# Antibody designs against L-dopachrome isomerase from Hexamitinae

Target sequence: MPCAIIHSNVNIDQAKSDQLTSEISRVIAKCADKPEAYVMVGYQHVVSLAFGGSNQPAAFVELSSIGALDPDKNKTMSQQISQKFAELLSIDGSRVYVTFTEVKPSNWGFNGTTF

Starting antibody Fv, numbered sequentially along each chain: VH: EVQLQESGPSLVKPSQTLSLTCSVTGDSVTSDWWSWIRKFPGNKLEYMGYINDGGRTIYHPSLKSRISITRDTSKNQYYLQLNSVTTEDTATYYCASFNSRVWGAGTTVTVSS VL: DIVLTQSPATLSVTPGDSVSLSCRASQSVSEYLHWYQQKSHESPRLLIKYADDLMSGIPSRFSGSGSGTDFTLSINSVETEDFGMYFCQQAKGYILTFGGGTKLEIK

Backbone model:
């Protein structure tokens, strides 16, 4: 049950946001080897995002999941997510952070209950 | 190395409940998603359902009223229960990892009076 | 649920022939289409994931293509060990389904 929220100082329109979130959703589904129906991805524009003392284009991705997180999967997701930012938003991979947080099933609500 | 092995009866009478066990070795039953799949006479496959790492289940709609998939973390096993069987439930039953990389050898169950 | 239609139902070929097996989905499954082989008295074996990703240990004569509703499994120069059943499976939604299968048999 992966959920990723993207924070970036790059202001993009609806069409670009839909493309980016859709492509990152597919990256996550394939790397987690889970149905895309369980994947949530959101894009949040942050007016200012300083990284290394610069407000040049940057992104921070918060990825939470019940399972499907291990060192190899996380590395692959980081590589492929950073590639999407470079291709679609022209954000260099050296300015992209991705965090991976494992969540207990009982701490993940869905459809009025938990997992 | 992950290994799966089905066990259970080879013969079940109509209207009874079919109960099968999948024993998992080399991985925890709670660290992955696990499936039941069956092959009918005539070489048709049916994906029966799965249990995810949180213990939630998804079932094929045609089976939803009769099927139950459960697990026991202390035994490292997961189970298939199929109620009210008919001769149309005669099949080879497989347990498999959700990613389909690991399969049991299969167990043939005949439903006959 | 999503219905997968495989054609032909049976394909008779001589070793060395190249063949294509079709899988058509009743609605788009994007790239979430997998291919399996099942030989007599064996469990199914995953050949290809996500339409075109060949699994480790599967011979390079196997390949997959397609997206959306139309998918193809290709076998270049069929070998005697390739005869058996071939199934497609969709994994787009919560409910997974298999196609009806194609039997690849010796002519």
């Amino acid at each position: 049950m992966p959920c990723a929220i993207i924070h970036s100082n790059v202001n993009i329109d609806q069409a670009k946001s839909d493309q980016l979130t859709s492509e990152i959703s597919r990256v996550i589904a394939k790397c987690a080897d889970k149905p895309e129906a369980y994947v949530m991805v959101g894009y949040q524009h942050v007016v200012s995002l300083a990284f290394g003392g610069s407000n040049q284009p940057a992104a921070f991705v918060e990825l939470s999941s019940i399972g499907a997180l291990d060192p190899d999967k996380n590395k692959t997701m980081s590589q492929q997510i950073s590639q999407k930012f470079a291709e679609l938003l022209s954000i260099d991979g050296s300015r992209v952070y991705v965090t991976f947080t494992e969540v207990k099933p009982s701490n993940w609500g869905f459809n009025g209950t938990t997992f | 190395e992950v290994q799966l092995q089905e066990s259970g009866p080879s013969l079940v009478k109509p209207s009874q409940t079919l109960s099968l066990t999948c024993s998992v070795t080399g991985d925890s039953v709670t660290s992955d998603w696990w499936s039941w799949i069956r092959k009918f006479p005539g070489n048709k496959l049916e994906y029966m359902g799965y249990i995810n790492d949180g213990g939630r289940t998804i079932y094929h709609p045609s089976l939803k009223s009769r099927i139950s998939i459960t697990r026991d973390t202390s035994k490292n096993q997961y189970y298939l229960q199929l109620n009210s069987v008919t001769t149309e439930d005669t099949a080879t039953y497989y347990c498999a990892s959700f990613n389909s990389r690991v399969w049991g050898a299969g167990t043939t169950v005949t439903v006959s009076s | 649920d999503i219905v997968l239609t495989q054609s032909p139902a049976t394909l008779s070929v001589t070793p060395g022939d190249s063949v294509s097996l079709s899988c058509r989905a009743s609605q788009s499954v994007s790239e979430y289409l997998h291919w399996y082989q099942q030989k007599s008295h064996e469990s199914p074996r995953l050949l290809i994931k996500y339409a075109d990703d060949l699994m480790s240990g599967i011979p390079s004569r196997f390949s997959g293509s397609g997206s959306g509703t139309d998918f193809t499994l290709s076998i270049n120069s069929v070998e005697t060990e390739d005869f058996g059943m071939y199934f497609c499976q969709q994994a787009k939604g919560y409910i997974l389904t298999f196609g009806g299968g194609t039997k690849l048999e010796i002519k």

All structures and binding effects here come from computation, not measurement.

## Light-chain E31I/K49R

Is light-chain E31I/K49R harmful or helpful to the complex?

Prediction: Harmful. Light-chain E31, in CDR-L1, packs against target K30 and forms a salt bridge with it, whereas uncharged isoleucine only grazes that lysine. At framework position 49, arginine keeps lysine's salt bridge to target D33. The lost charge pair is a plausible cause, though neither replacement is tested alone.

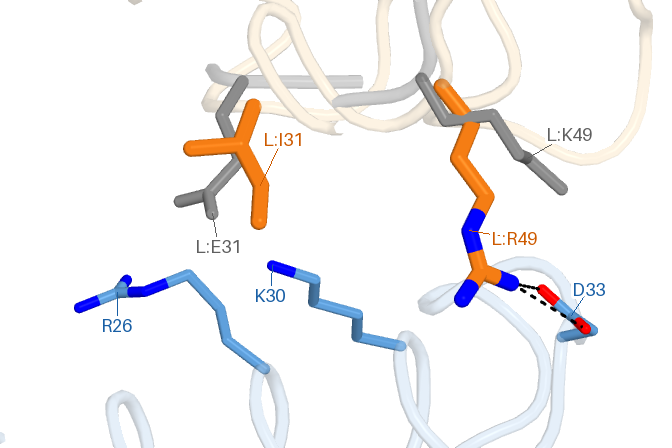
Light-chain E31I/K49R beside target R26, K30 and D33, with old side chains gray, new ones orange and target residues blue. Dashes in these pictures mark polar contacts in a single prediction; the text goes by what most predictions agree on, which may be fewer bonds.

## Light-chain Y50H/Y94E

Claim: light-chain Y50H/Y94E and the best design so far bind about equally. True or false?

Prediction: True. In CDR-L2, histidine retains tyrosine's packing on target K30 but loses the hydrogen bond to D33. In CDR-L3, glutamate still packs on target Y38 but gives up the packing and backbone hydrogen bond with A37. Those lost contacts appear dispensable here. The starting design stays.

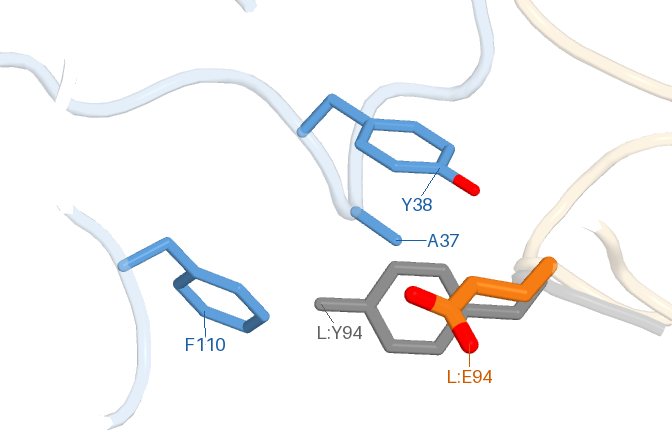
Light-chain Y94E beside target A37, Y38 and F110.

## Heavy-chain Y50M with light-chain S30R

Should heavy-chain Y50M with light-chain S30R be considered a downgrade?

Prediction: Yes, a downgrade. Methionine in CDR-H2 lacks tyrosine's hydroxyl, so the hydrogen bond to target Y38 is lost. Light-chain S30 has no steady contact, while arginine hydrogen-bonds to target S22 and forms a salt bridge with E36, but crowds the like-charged R26. Light-chain K49 also loses its bridge to target D33. Repulsion and lost bonds may outweigh the gains.

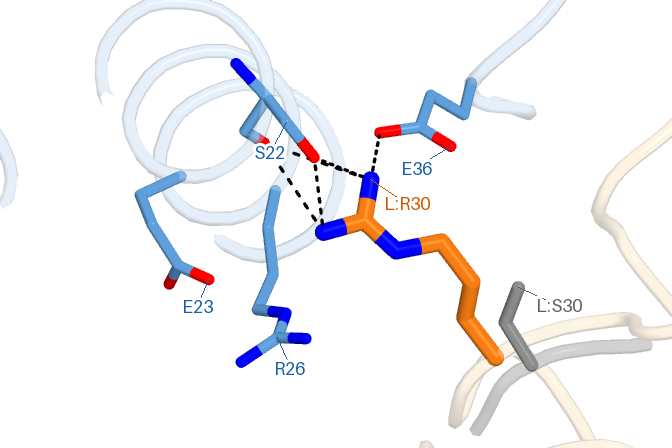
Light-chain S30R beside target S22, E23, R26 and E36.

## Heavy-chain R101Q with light-chain Y50S

Is heavy-chain R101Q with light-chain Y50S worth synthesizing for tighter binding?

Prediction: No, it probably binds far worse. The design cannot be placed reliably on the target, so its contacts are unknown. Glutamine removes a CDR-H3 positive charge that brushes target D33. Serine removes the ring that packs on target K30 and is probably too short to reach D33. Both may weaken the hold on this patch.

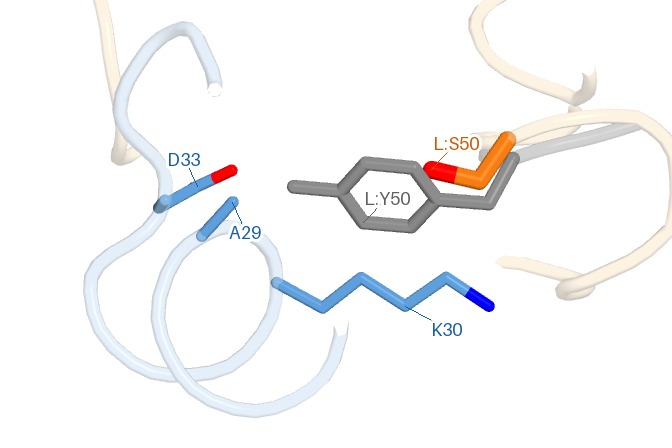
Light-chain Y50S, overlaid on the earlier design's pose, beside target A29, K30 and D33.

## Heavy-chain Y50H/N52L

Is heavy-chain Y50H/N52L predicted to be the better binder?

Prediction: No, comparable. Histidine loses the hydrogen bond to target Y38. Leucine, also in CDR-H2, keeps asparagine's packing on target M1 and adds F115. Elsewhere, light-chain K92 gains a backbone hydrogen bond with target A37, while light-chain K49 loses its salt bridge. Gains and losses may cancel, and the starting design stays.

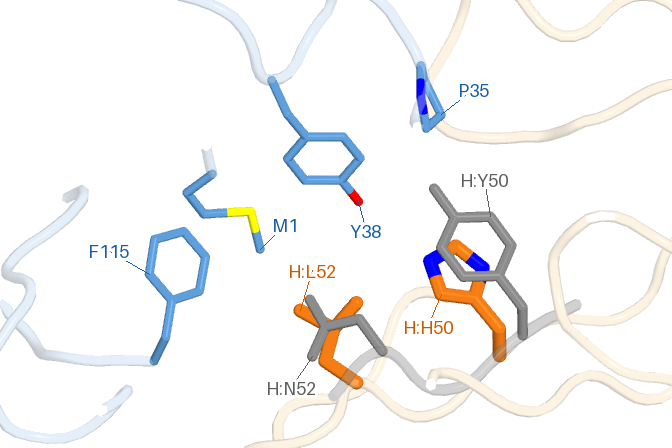
Heavy-chain Y50H/N52L beside target M1, P35, Y38 and F115.

## Light-chain K49L/Y50D

What is the verdict on light-chain K49L/Y50D?

Prediction: Strongly detrimental. No dependable binding pose emerges. Both original residues engage target D33, lysine through a salt bridge and tyrosine through a hydrogen bond. Leucine can make neither, and aspartate would bring negative charge close to D33 while removing the ring against target K30. Charge mismatch is a likely contributor.

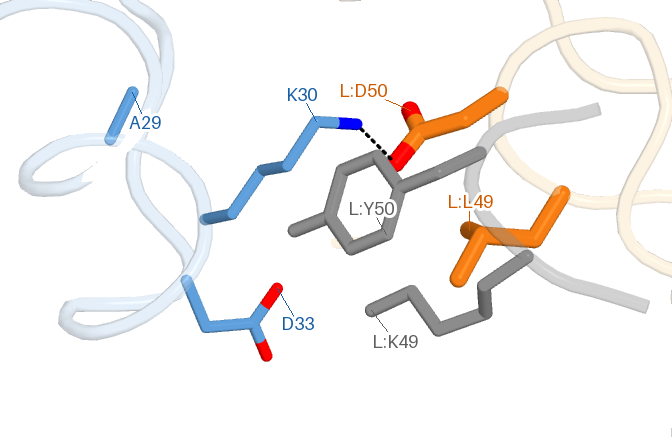
Light-chain K49L/Y50D beside target A29, K30 and D33.

## Light-chain K49R/G93P

Does light-chain K49R/G93P harm or help the complex?

Prediction: It harms it greatly. The binding pose becomes uncertain. Light-chain G93, in CDR-L3, only skims target P35 and A37, but rigid proline could distort a loop that relies on glycine's flexibility. Arginine keeps the bridge to target D33 in an earlier design, which points toward proline, although that design also fares worse.

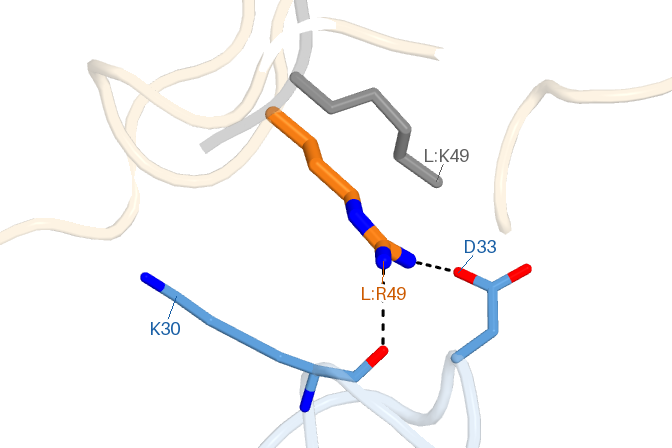
Light-chain K49R beside target K30 and D33.

## Heavy-chain N52M/R56D

Claim: heavy-chain N52M/R56D and the best design so far bind about equally. True or false?

Prediction: False; the variant binds better. Methionine packs on target M1 as asparagine does, and its nonpolar chain may suit that neighbor better. Aspartate, also in CDR-H2, keeps arginine's packing on target F115 but loses the hydrogen bond to the T114 backbone. The contacts alone do not explain the gain. Both replacements carry forward.

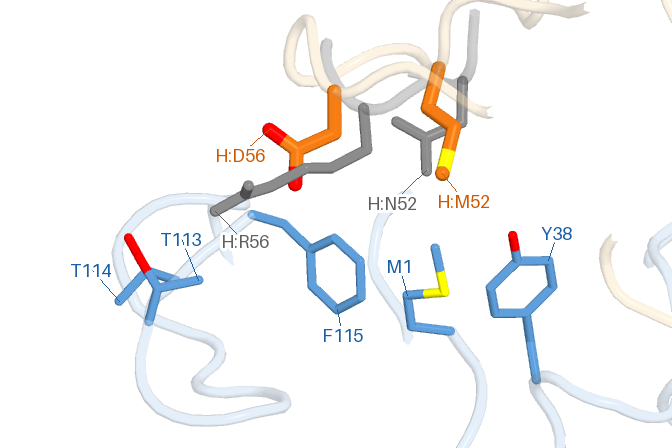
Heavy-chain N52M/R56D beside target M1, Y38, T113, T114 and F115.

## Heavy-chain Y50V/F98L

Is heavy-chain Y50V/F98L a downgrade from the best design so far?

Prediction: Yes, a large one. Valine loses tyrosine's hydrogen bond to target Y38 and makes no steady contact. In CDR-H3, phenylalanine packs on target P35, which leucine hardly reaches. Light-chain K49 loses its salt bridge too. Removing both rings probably leaves gaps that new packing by heavy-chain M52 and I58 cannot offset.

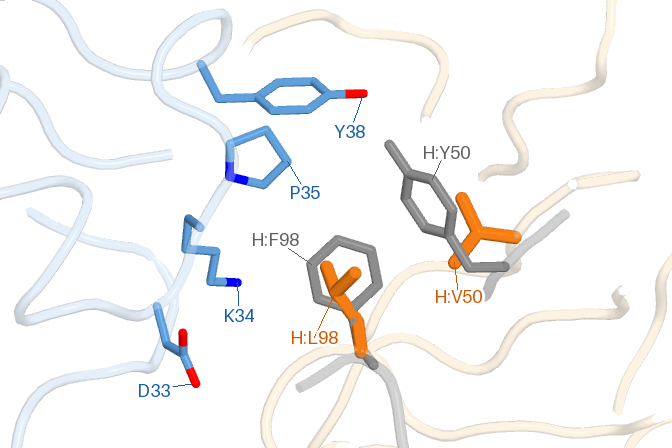
Heavy-chain Y50V/F98L beside target D33, K34, P35 and Y38.

## Heavy-chain G54L with light-chain E31L

If tighter binding is the goal, is heavy-chain G54L with light-chain E31L worth making?

Prediction: No, it likely binds much worse. In CDR-H2, glycine only brushes target P105, while leucine packs on I66, P105 and F115. Light-chain L31 still packs on target K30 but lacks glutamate's salt bridges to R26 and K30, although light-chain D53 now pairs with K30. The lost charge, or strain from replacing a loop glycine, may outweigh the added packing.

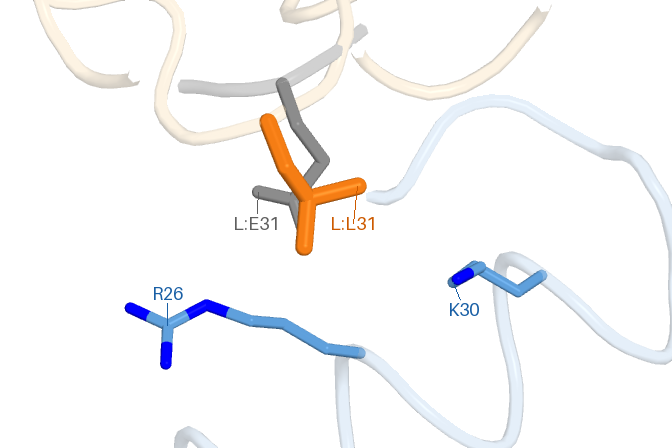
Light-chain E31L beside target R26 and K30.

## Heavy-chain D56K/N99K

Is heavy-chain D56K/N99K expected to be the better binder?

Prediction: Yes, better. Where aspartate packs on target F115, lysine's longer chain reaches both F110 and F115. In CDR-H3, K99 only grazes target D33, as asparagine does, though its charge could attract it. Heavy-chain M52 adds packing on target F115, and light-chain D53 takes over from E31 in pairing with target K30. Broader nonpolar contact may contribute. Both replacements are kept.

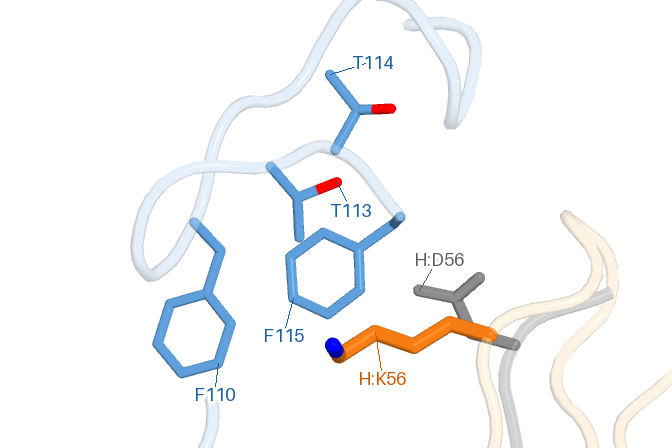
Heavy-chain D56K beside target F110, T113, T114 and F115.

## Heavy-chain F98H with light-chain Y94F

What is the verdict on heavy-chain F98H with light-chain Y94F?

Prediction: Neutral. Histidine trades packing on target P35 for a hydrogen bond to the D33 backbone. Light-chain F94 keeps tyrosine's packing on target Y38 and adds A37 and F110, suggesting that the hydroxyl is dispensable. With no net gain, neither replacement is kept.

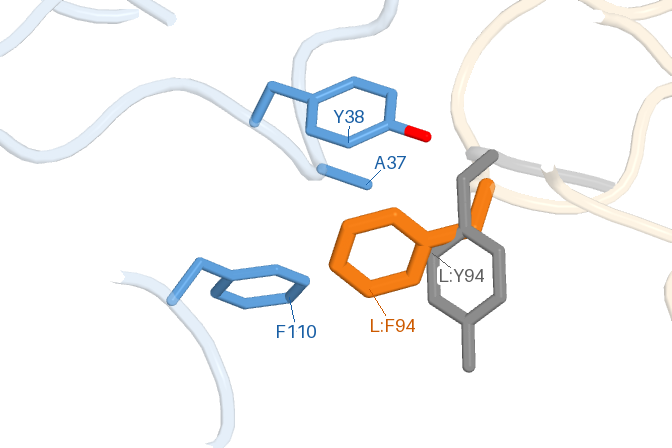
Light-chain Y94F beside target A37, Y38 and F110.

## Heavy-chain R101W with light-chain E31D

Is heavy-chain R101W with light-chain E31D harmful or helpful?

Prediction: Very harmful. Heavy-chain R101 now forms a salt bridge with target D33, which tryptophan can only pack against. Light-chain D31 forms bridges to target R26 and K30, where glutamate has only faint contact, but light-chain K49 and D53 lose theirs. Depriving target D33 of both salt bridges is a plausible cause.

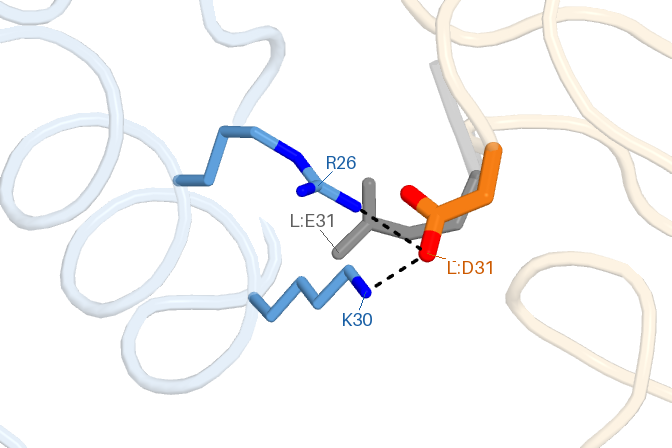
Light-chain E31D beside target R26 and K30.

## Light-chain S30N/Y32N

Claim: light-chain S30N/Y32N binds about as well as the best design so far. True or false?

Prediction: False; it binds better. In CDR-L1, serine only skims target R26 and E36, whereas N30 packs on R26 and hydrogen-bonds to E36. N32 trades tyrosine's packing on target R26, A29 and E36 for another hydrogen bond to E36. Light-chain E31 regains its bridge to target R26, and light-chain Y50 bonds to the A29 backbone. Compact, neutral amides seem to suit this mixed-charge helical surface. Both carry forward.

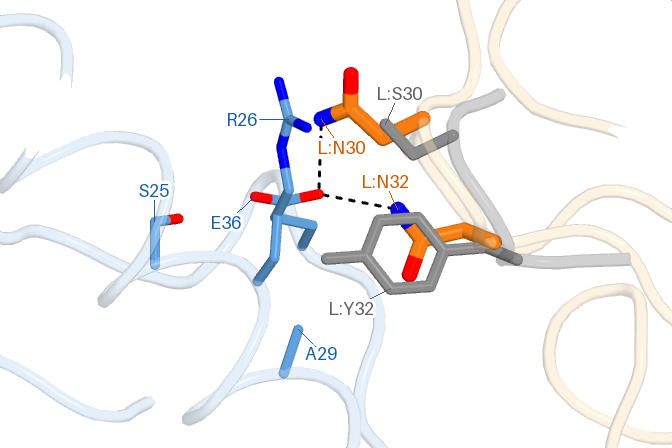
Light-chain S30N/Y32N beside target S25, R26, A29 and E36.

## Heavy-chain M52Y with light-chain N30Y

Should heavy-chain M52Y with light-chain N30Y count as a downgrade?

Prediction: Yes, a severe one. Heavy-chain Y52 packs on target M1, Y38 and F115, just as methionine does. Light-chain Y30 keeps the packing on target R26 but loses the hydrogen bond to E36, and light-chain K92 loses its backbone bond to E36. New hydrogen bonds form elsewhere, so the contacts only partly explain the drop; the bulky rings may fit poorly.

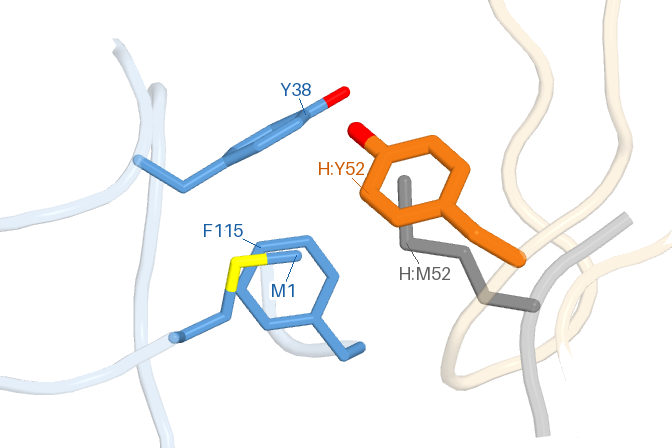
Heavy-chain M52Y beside target M1, Y38 and F115.

## What this target wants from a binder

The best design overall combines heavy-chain N52M/R56K/N99K with light-chain S30N/Y32N. It has a confidently modelled interface and is predicted to bind far better than the start.

Final sequence: VH: EVQLQESGPSLVKPSQTLSLTCSVTGDSVTSDWWSWIRKFPGNKLEYMGYIMDGGKTIYHPSLKSRISITRDTSKNQYYLQLNSVTTEDTATYYCASFKSRVWGAGTTVTVSS VL: DIVLTQSPATLSVTPGDSVSLSCRASQSVNENLHWYQQKSHESPRLLIKYADDLMSGIPSRFSGSGSGTDFTLSINSVETEDFGMYFCQQAKGYILTFGGGTKLEIK

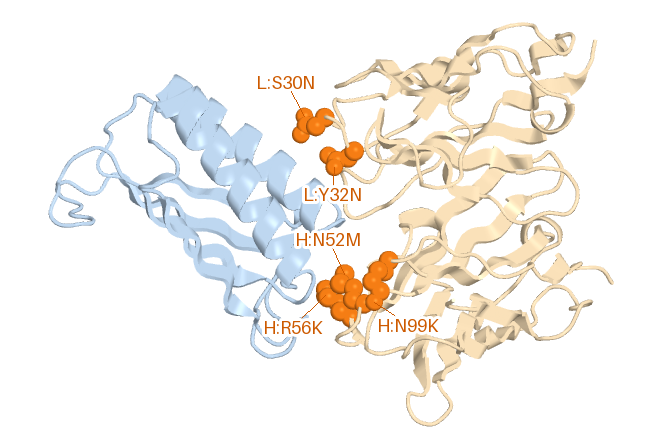
The final complex, with the target pale blue, the binder pale orange and side chains that differ from the start as orange spheres.

Because every design pairs replacements, single-position preferences are inferences. Against target M1, K34, P35 and Y38, the predictions favor aromatic rings: heavy-chain W33 (never varied), Y50 and F98. Histidine appears tolerated at the latter two. Long, flexible side chains at heavy-chain 52 and 56 suit target F115 and its nonpolar neighbors, while light-chain 94 is permissive.

The predictions also favor positive partners for target D33 at heavy-chain R101 and light-chain K49, with a ring at light-chain 50 against target K30. Acidic light-chain E31 and D53 complement target R26 and K30, and asparagines at light-chain 30 and 32 bond to target E36, as does the CDR-L3 backbone.

The predictions argue against stripping those rings or charges, placing bulky residues at light-chain 30, or replacing the loop glycines at heavy-chain 54 and light-chain 93.